# A minibinder against a fungal CVNH domain-containing protein

The starting design is an 82-residue minibinder that lays a strand and a helix against a CVNH domain-containing protein from leotiomyceta. Every structure and binding outcome described here is computed, and none comes from experiment.

Target sequence, possibly one domain of the protein: MKTTFTSVFAATAALASTASAFSITNCVTGQYKNFGEAGNKKCQNFNAGNSLTYDSNKGLTLRAFQGTDCQGASFTTTVQNACQGAPFTVLSVIAN

Starting design: GLSFSKAIDITLPKADVKANEARAKEMEAVAKKYPGKTVLVRIRYVDKDGKPSPPNEQNILIEIKPNGIAEFTDLEAPVELQ

In silico complex, binder last:
Amino acid sequence: MKTTFTSVFAATAALASTASAFSITNCVTGQYKNFGEAGNKKCQNFNAGNSLTYDSNKGLTLRAFQGTDCQGASFTTTVQNACQGAPFTVLSVIAN
Amino acid sequence: GLSFSKAIDITLPKADVKANEARAKEMEAVAKKYPGKTVLVRIRYVDKDGKPSPPNEQNILIEIKPNGIAEFTDLEAPVELQ
Repeated sequence: MKTTFTSVFAATAALASTASAFSITNCVTGQYKNFGEAGNKKCQNFNAGNSLTYDSNKGLTLRAFQGTDCQGASFTTTVQNACQGAPFTVLSVIAN
Repeated sequence: GLSFSKAIDITLPKADVKANEARAKEMEAVAKKYPGKTVLVRIRYVDKDGKPSPPNEQNILIEIKPNGIAEFTDLEAPVELQ
């Protein structure tokens, strides 16, 4: 049972509950895009580089692709909210 | 179950932006070496003194088609090999 964080961050968590979206940040360039809830389960072209942060309010699984339009080699991860490495330069993504 | 034909252990410097570039090169090298195979890569991250550095360990399953196109899966949990 975890105790000490619930009271303080409960108010902050209310601010974070606004959308069922997913977003990607390129950790090298700082480029960021929120694809919205409408972007869930659809291929999104975005140069995320080989070092990216992934956030999904629904907890979806990220699949990142070496090519555009979700083509070519792919990398699957559920790691969120931390800069993580991809095995190639990512040019498209989908959160399922 | 988890099925693979080869397991490879790799040690990399601490996880940061430069380490991610080195990681990508290592993953590409593995994918080129084993077309048509499924390979498990266990990565240990260490600092300059050889001590574990966060995330400490990463396990990547690589399914490589005969044409060389690979699918990489971050398994997120430690994998017991036997």

The binder's fourth strand pairs with a target strand, with binder Ala70, Phe72 and Asp74 making backbone hydrogen bonds to target Ser74 and Thr76. Its first helix lies across target loops, where binder Val17 meets target Val28, Asn20 hydrogen-bonds to target Ser51, Arg23 contacts target Gly85, and Ala24 and Met27 rest against target Pro87.

Each round edits the parent sequence, the best design so far, and is judged against it.

## The loops and the paired strand

Round 1 examines binding for the Asp16→Ser variant, and the predicted result is a loss relative to the parent sequence. Binder Asp16 lies in a loop with no persistent target contact, yet the serine variant cannot be placed reliably on the target. The contacts do not explain this loss, and the parent sequence stands.

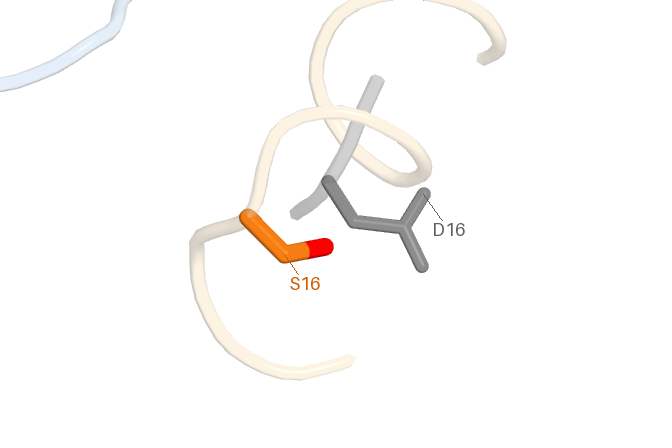
Asp16→Ser, with the old side chain gray and the new one orange; target residues are blue in close-ups, but none is near enough to appear here. Throughout, dashed lines are the polar contacts of just the one model drawn; some don't hold up in repeat predictions, and the text doesn't count them.

In round 2, Glu76→Asp underperforms the parent sequence in predicted binding. From a binder loop, Glu76 hydrogen-bonds to target Thr78 and to the backbone of target Val79, against which it also packs. The aspartate variant has no dependable binding mode. Aspartate keeps the charge but is one methylene shorter, which suggests that reach matters here. Glutamate stays.

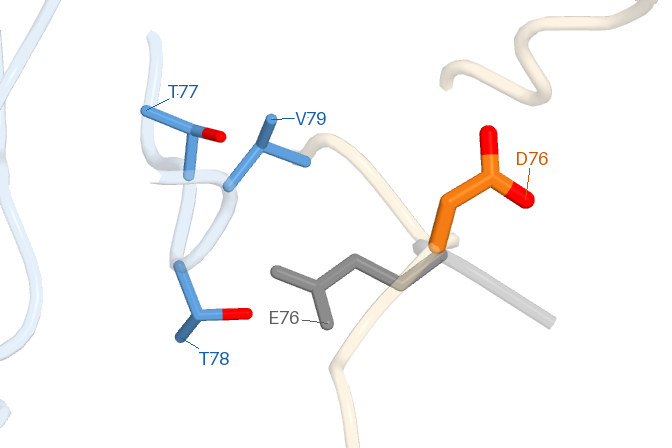
Glu76→Asp beside target Thr77, Thr78 and Val79.

Given Asp74→Pro in round 3, the binder is expected to bind worse. Binder Asp74 lies against target Phe75 and pairs its backbone with target Thr76, whereas the proline variant's placement is uncertain. Proline lacks an amide hydrogen and restricts the backbone, so it may disturb strand pairing, although losing the aspartate side chain could also matter. The edit is dropped.

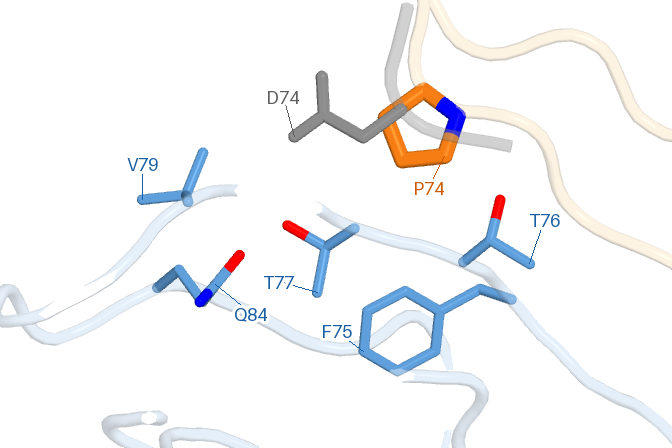
Asp74→Pro with target Phe75, Thr76, Thr77, Val79 and Gln84.

## The helix against the target loops

The computed consequence of Glu21→Tyr in round 4 is weakened binding. Glu21, on the binder helix, only grazes target Asn50, and with a bulky aromatic ring in its place no convincing complex emerges. So marginal a contact does not account for the loss. The starting design remains the parent sequence.

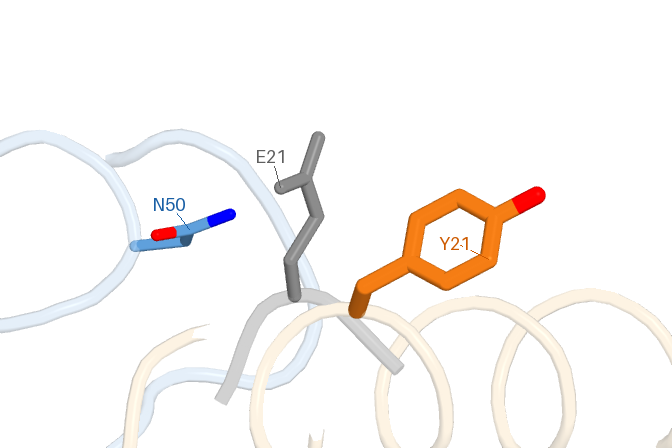
Glu21→Tyr near target Asn50, with the variant superposed on the earlier design's pose.

With Arg23→Met in round 5, the binder is predicted to bind more avidly. Binder Arg23 touches target Gly85 and hydrogen-bonds to its backbone. Methionine gives up that bond but packs against both Gly85 and Ala86 of the target, while binder Asn20 loses its packing against target Ser51. A flexible, nonpolar side chain plausibly suits these small, uncharged loop residues better than a charged one that is costly to remove from water. The variant becomes the parent sequence.

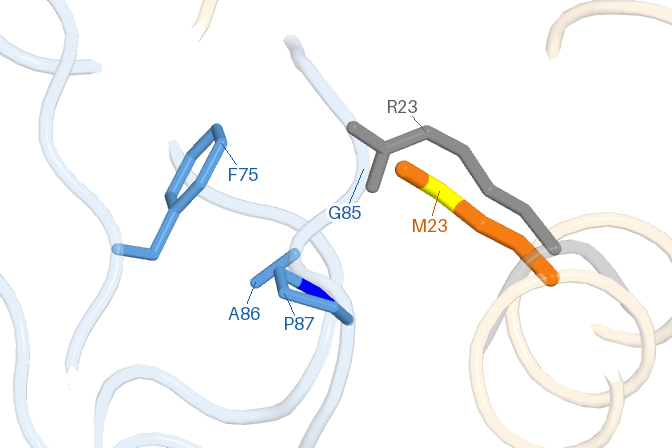
Arg23→Met with target Phe75, Gly85, Ala86 and Pro87.

## The strand flanks and the helix edge

In round 6, the Asp74→Ile variant's modelled grip is far looser than that of the parent sequence. Binder Asp74 now rests against target Thr77 as well as Phe75 and keeps its backbone bond to target Thr76. Isoleucine generally favors strands, yet it yields no reliable complex, so strand preference alone seems insufficient. The edit is discarded.

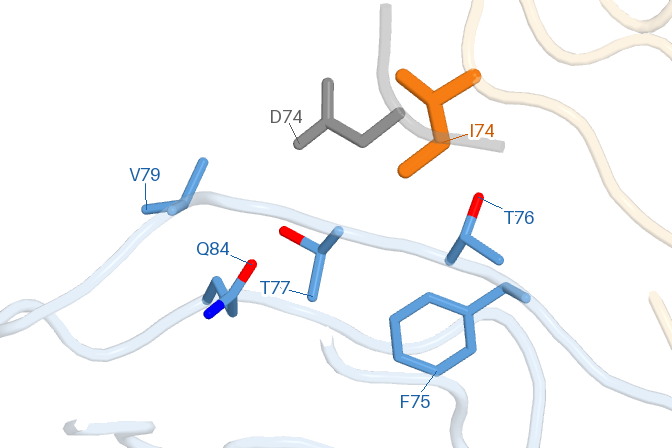
Asp74→Ile among target Phe75, Thr76, Thr77, Val79 and Gln84.

Round 7 tests Ala70→Asn, and the result is a large loss in predicted binding. Binder Ala70 pairs with target Ser74 through its backbone. Asparagine could in principle make the same bond, but the variant finds no settled position. A larger, polar side chain may fit poorly where the strands meet, and alanine is retained.

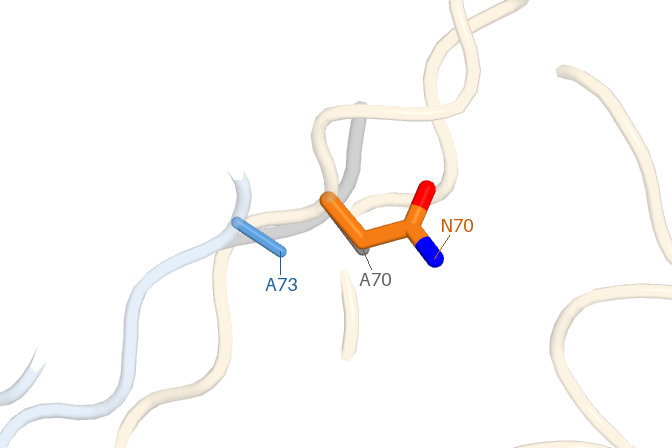
Ala70→Asn next to target Ala73.

In round 8, Glu21→Thr falls far short of the parent sequence in computed binding. The glancing contact between binder Glu21 and target Asn50 again gives way to an uncertain complex and explains little. Threonine and tyrosine both remove a charge and favor helices less than glutamate, so the cause may lie within the binder. Glu21 stays.

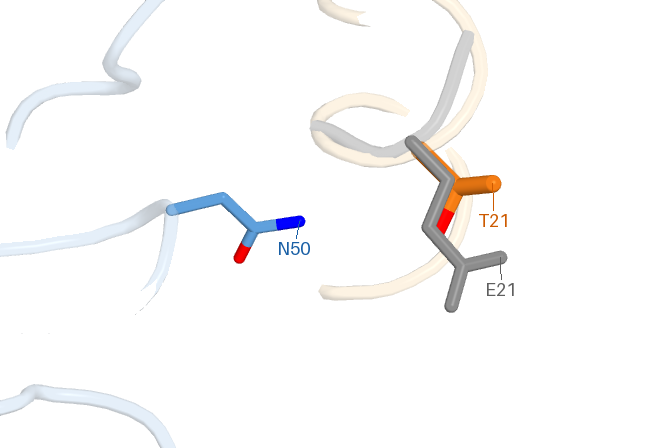
Glu21→Thr near target Asn50, with the variant overlaid on the earlier design's pose.

If the binder is given Ala70→Arg, as in round 9, it is expected to bind far worse. The backbone bond from binder Ala70 to target Ser74 has no trustworthy counterpart, because the variant cannot be positioned with confidence. Arginine is long and charged and, like asparagine, may be hard to accommodate here. The edit is not kept.

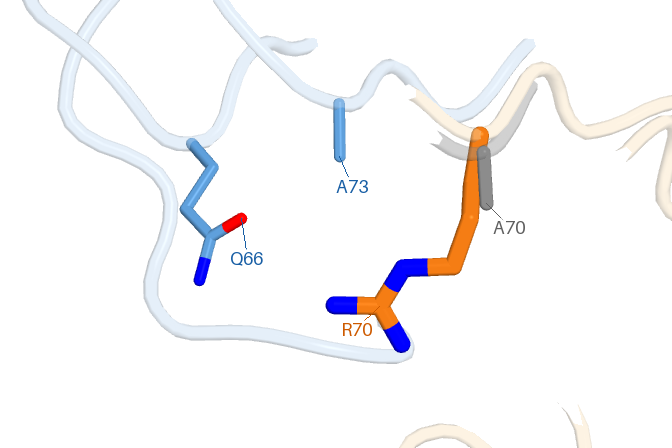
Ala70→Arg with target Gln66 and Ala73, the variant set onto the earlier design's pose.

The predicted consequence of Asp74→Val in round 10 is greatly weakened binding. Aspartate contacts target Phe75, Thr76 and Thr77, while valine leaves the binding mode unresolved. Proline, isoleucine and valine all lack aspartate's carboxylate and all crowd the backbone, and either feature could be responsible. The parent sequence is unchanged.

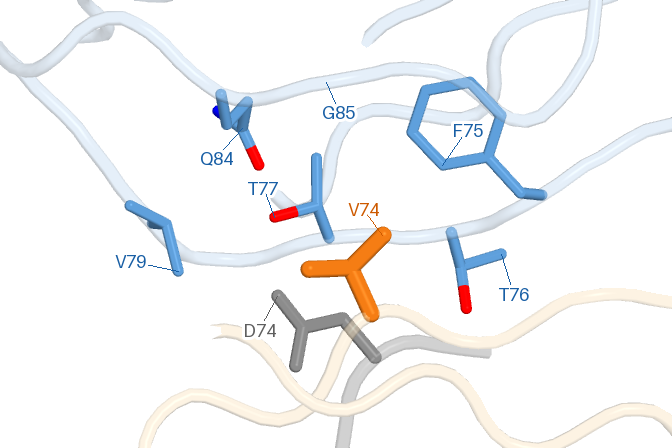
Asp74→Val with target Phe75, Thr76, Thr77, Val79, Gln84 and Gly85.

## The strand center and its neighbors

With Phe72→Tyr in round 11, the modelled binder holds the target more tightly. Binder Tyr72 preserves the backbone bonds to target Ser74 and Thr76 and the packing against target Phe75, Pro87 and Phe88, but loses phenylalanine's packing against Ser74. An aromatic ring appears to suit this nonpolar cluster. The added hydroxyl makes no new hydrogen bond to the target, so the contacts leave the gain unexplained. Tyr72 joins Met23 in the parent sequence.

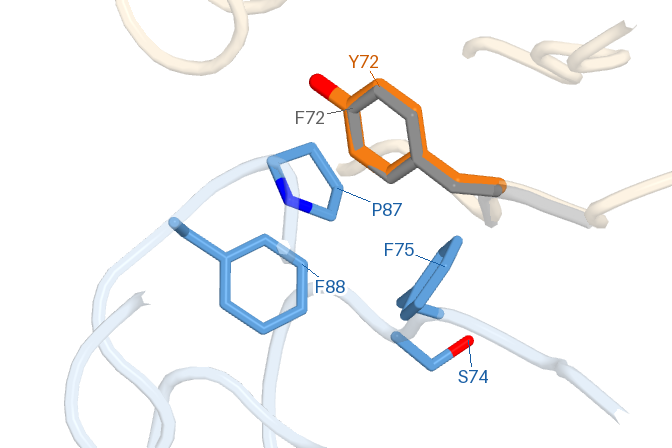
Phe72→Tyr with target Ser74, Phe75, Pro87 and Phe88.

In round 12, the Glu71→Leu variant's predicted grip is much looser than before. Glu71, on the binder strand, forms a salt bridge with target Arg63. Leucine has no charge to offer that arginine, and the variant lacks a well-defined bound position, suggesting that the charge pair helps locate the strand. Glutamate is retained.

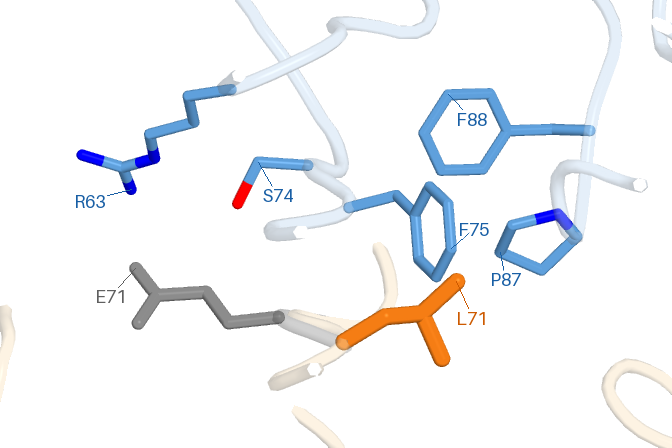
Glu71→Leu with target Arg63, Ser74, Phe75, Pro87 and Phe88, the variant superposed on the earlier design's pose.

Round 13 examines Tyr72→Val, and the computed result is a large loss of binding. The binder tyrosine reaches target Phe75, Pro87 and Phe88, whereas valine gives no credible complex. Although nonpolar and well suited to strands, valine is probably too short to span that cluster. The edit is dropped.

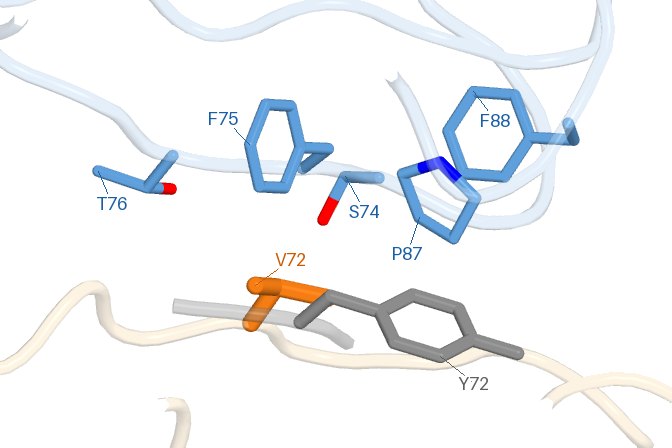
Tyr72→Val with target Ser74, Phe75, Thr76, Pro87 and Phe88, the variant overlaid on the earlier design's pose.

In round 14, Tyr72→Asn greatly underperforms the parent sequence in predicted binding. A small polar amide replaces the ring that covers the target's nonpolar cluster, and the binder's placement becomes unreliable. Together with the valine result, this points to a need for a broad aromatic surface. Tyr72 stays.

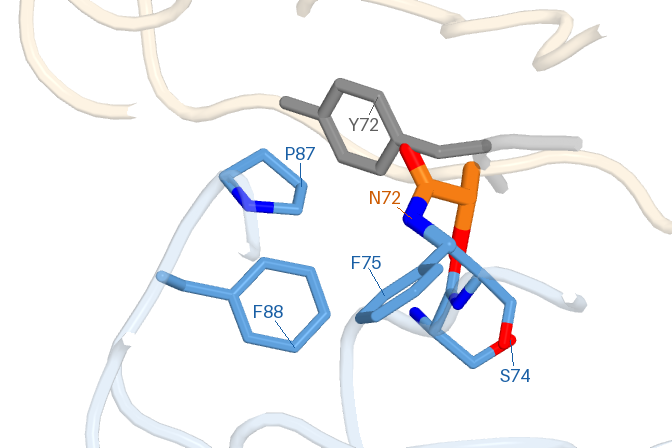
Tyr72→Asn beside target Ser74, Phe75, Pro87 and Phe88.

Given Ala70→Gly in round 15, the binder is expected to bind far worse. Alanine pairs with target Ser74, but no dependable arrangement is found for glycine, whose flexibility may loosen the strand. Since asparagine and arginine also lose, alanine may offer a useful balance of small size and backbone restraint. It remains in the parent sequence.

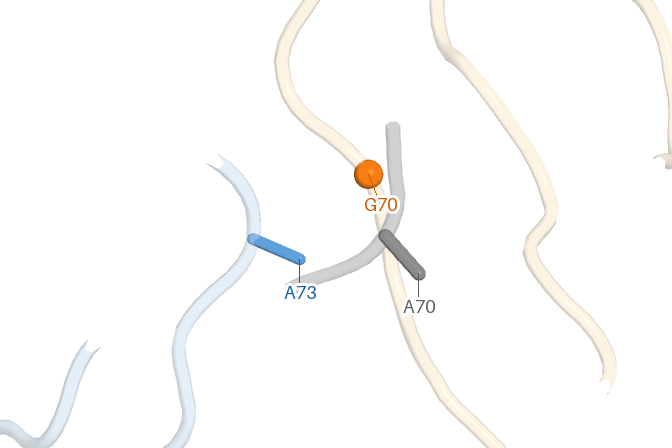
Ala70→Gly next to target Ala73.

## The helix and its preceding loop

The predicted consequence of Asp16→Ser in round 16 is greatly strengthened binding. Neither residue makes a lasting target contact from this binder loop, but binder Asn20 gains a hydrogen bond from its backbone to target Asn50. Serine may act indirectly by adjusting how the start of the helix sits. The same edit loses in round 1, before Met23 and Tyr72 are present, so its effect depends on the surrounding sequence, though which of those changes matters is not isolated. Ser16 is carried forward.

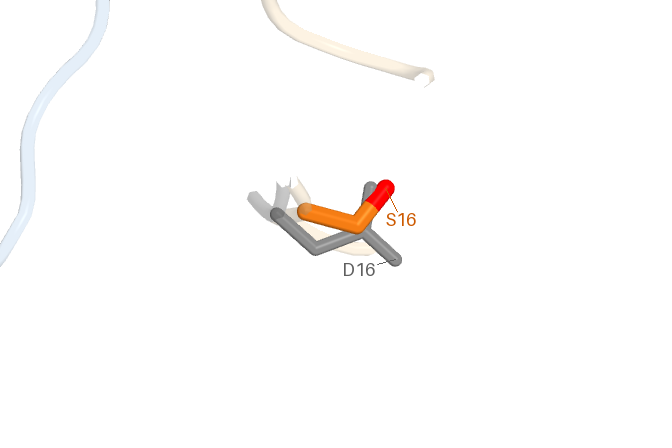
Asp16→Ser, with no target residue close enough to be drawn.

With Ala24→Ile in round 17, the binder is predicted to bind far less avidly. On the binder helix, Ala24 touches target Pro87, and isoleucine extends that packing to target Asn50 and Phe88. Binder Asn20, however, loses its hydrogen bond to target Ser51 and its backbone bond to target Asn50, bonding instead to the backbone of Asn50. The extra bulk may shift the helix, costing more in polar contacts than the packing returns. The edit is discarded.

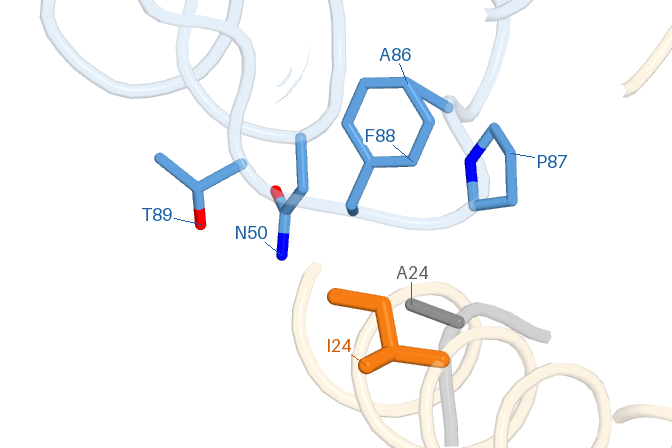
Ala24→Ile with target Asn50, Ala86, Pro87, Phe88 and Thr89.

## The whole interface

The best design carries Asp16→Ser + Arg23→Met + Phe72→Tyr. It is predicted to bind far better than the starting design, and its interface is modelled with confidence.

Final design: GLSFSKAIDITLPKASVKANEAMAKEMEAVAKKYPGKTVLVRIRYVDKDGKPSPPNEQNILIEIKPNGIAEYTDLEAPVELQ

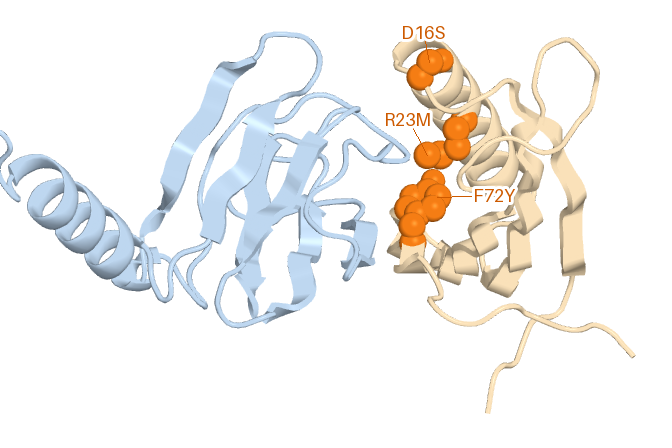
The final complex, with the target pale blue, the binder pale orange and the side chains that differ from the start as orange spheres.

The predictions favor a binder strand that pairs with target Ser74 and Thr76 through positions 70, 72 and 74. Position 72 calls for an aromatic ring, preferably tyrosine, against target Phe75, Pro87 and Phe88. Around it, the preferred binder residues are a compact alanine at 70, glutamate at 71 for target Arg63, aspartate at 74, and a glutamate at 76 long enough to reach target Thr78.

On the binder helix, the predictions favor nonpolar Met23, Ala24 and Met27 over the target loop from Gly85 to Pro87, with Val17 against target Val28 and Asn20 hydrogen-bonded to target Asn50 and Ser51. Binder positions with little direct contact also count: glutamate is preferred at 21, and serine at 16 once Met23 and Tyr72 are in place.

They disfavor shrinking the ring at 72, removing the acid at 71 or shortening it at 76, placing proline or β-branched nonpolar residues at 74, using glycine or larger polar residues at 70, and adding bulk at 24, where wider contact accompanies weaker predicted binding.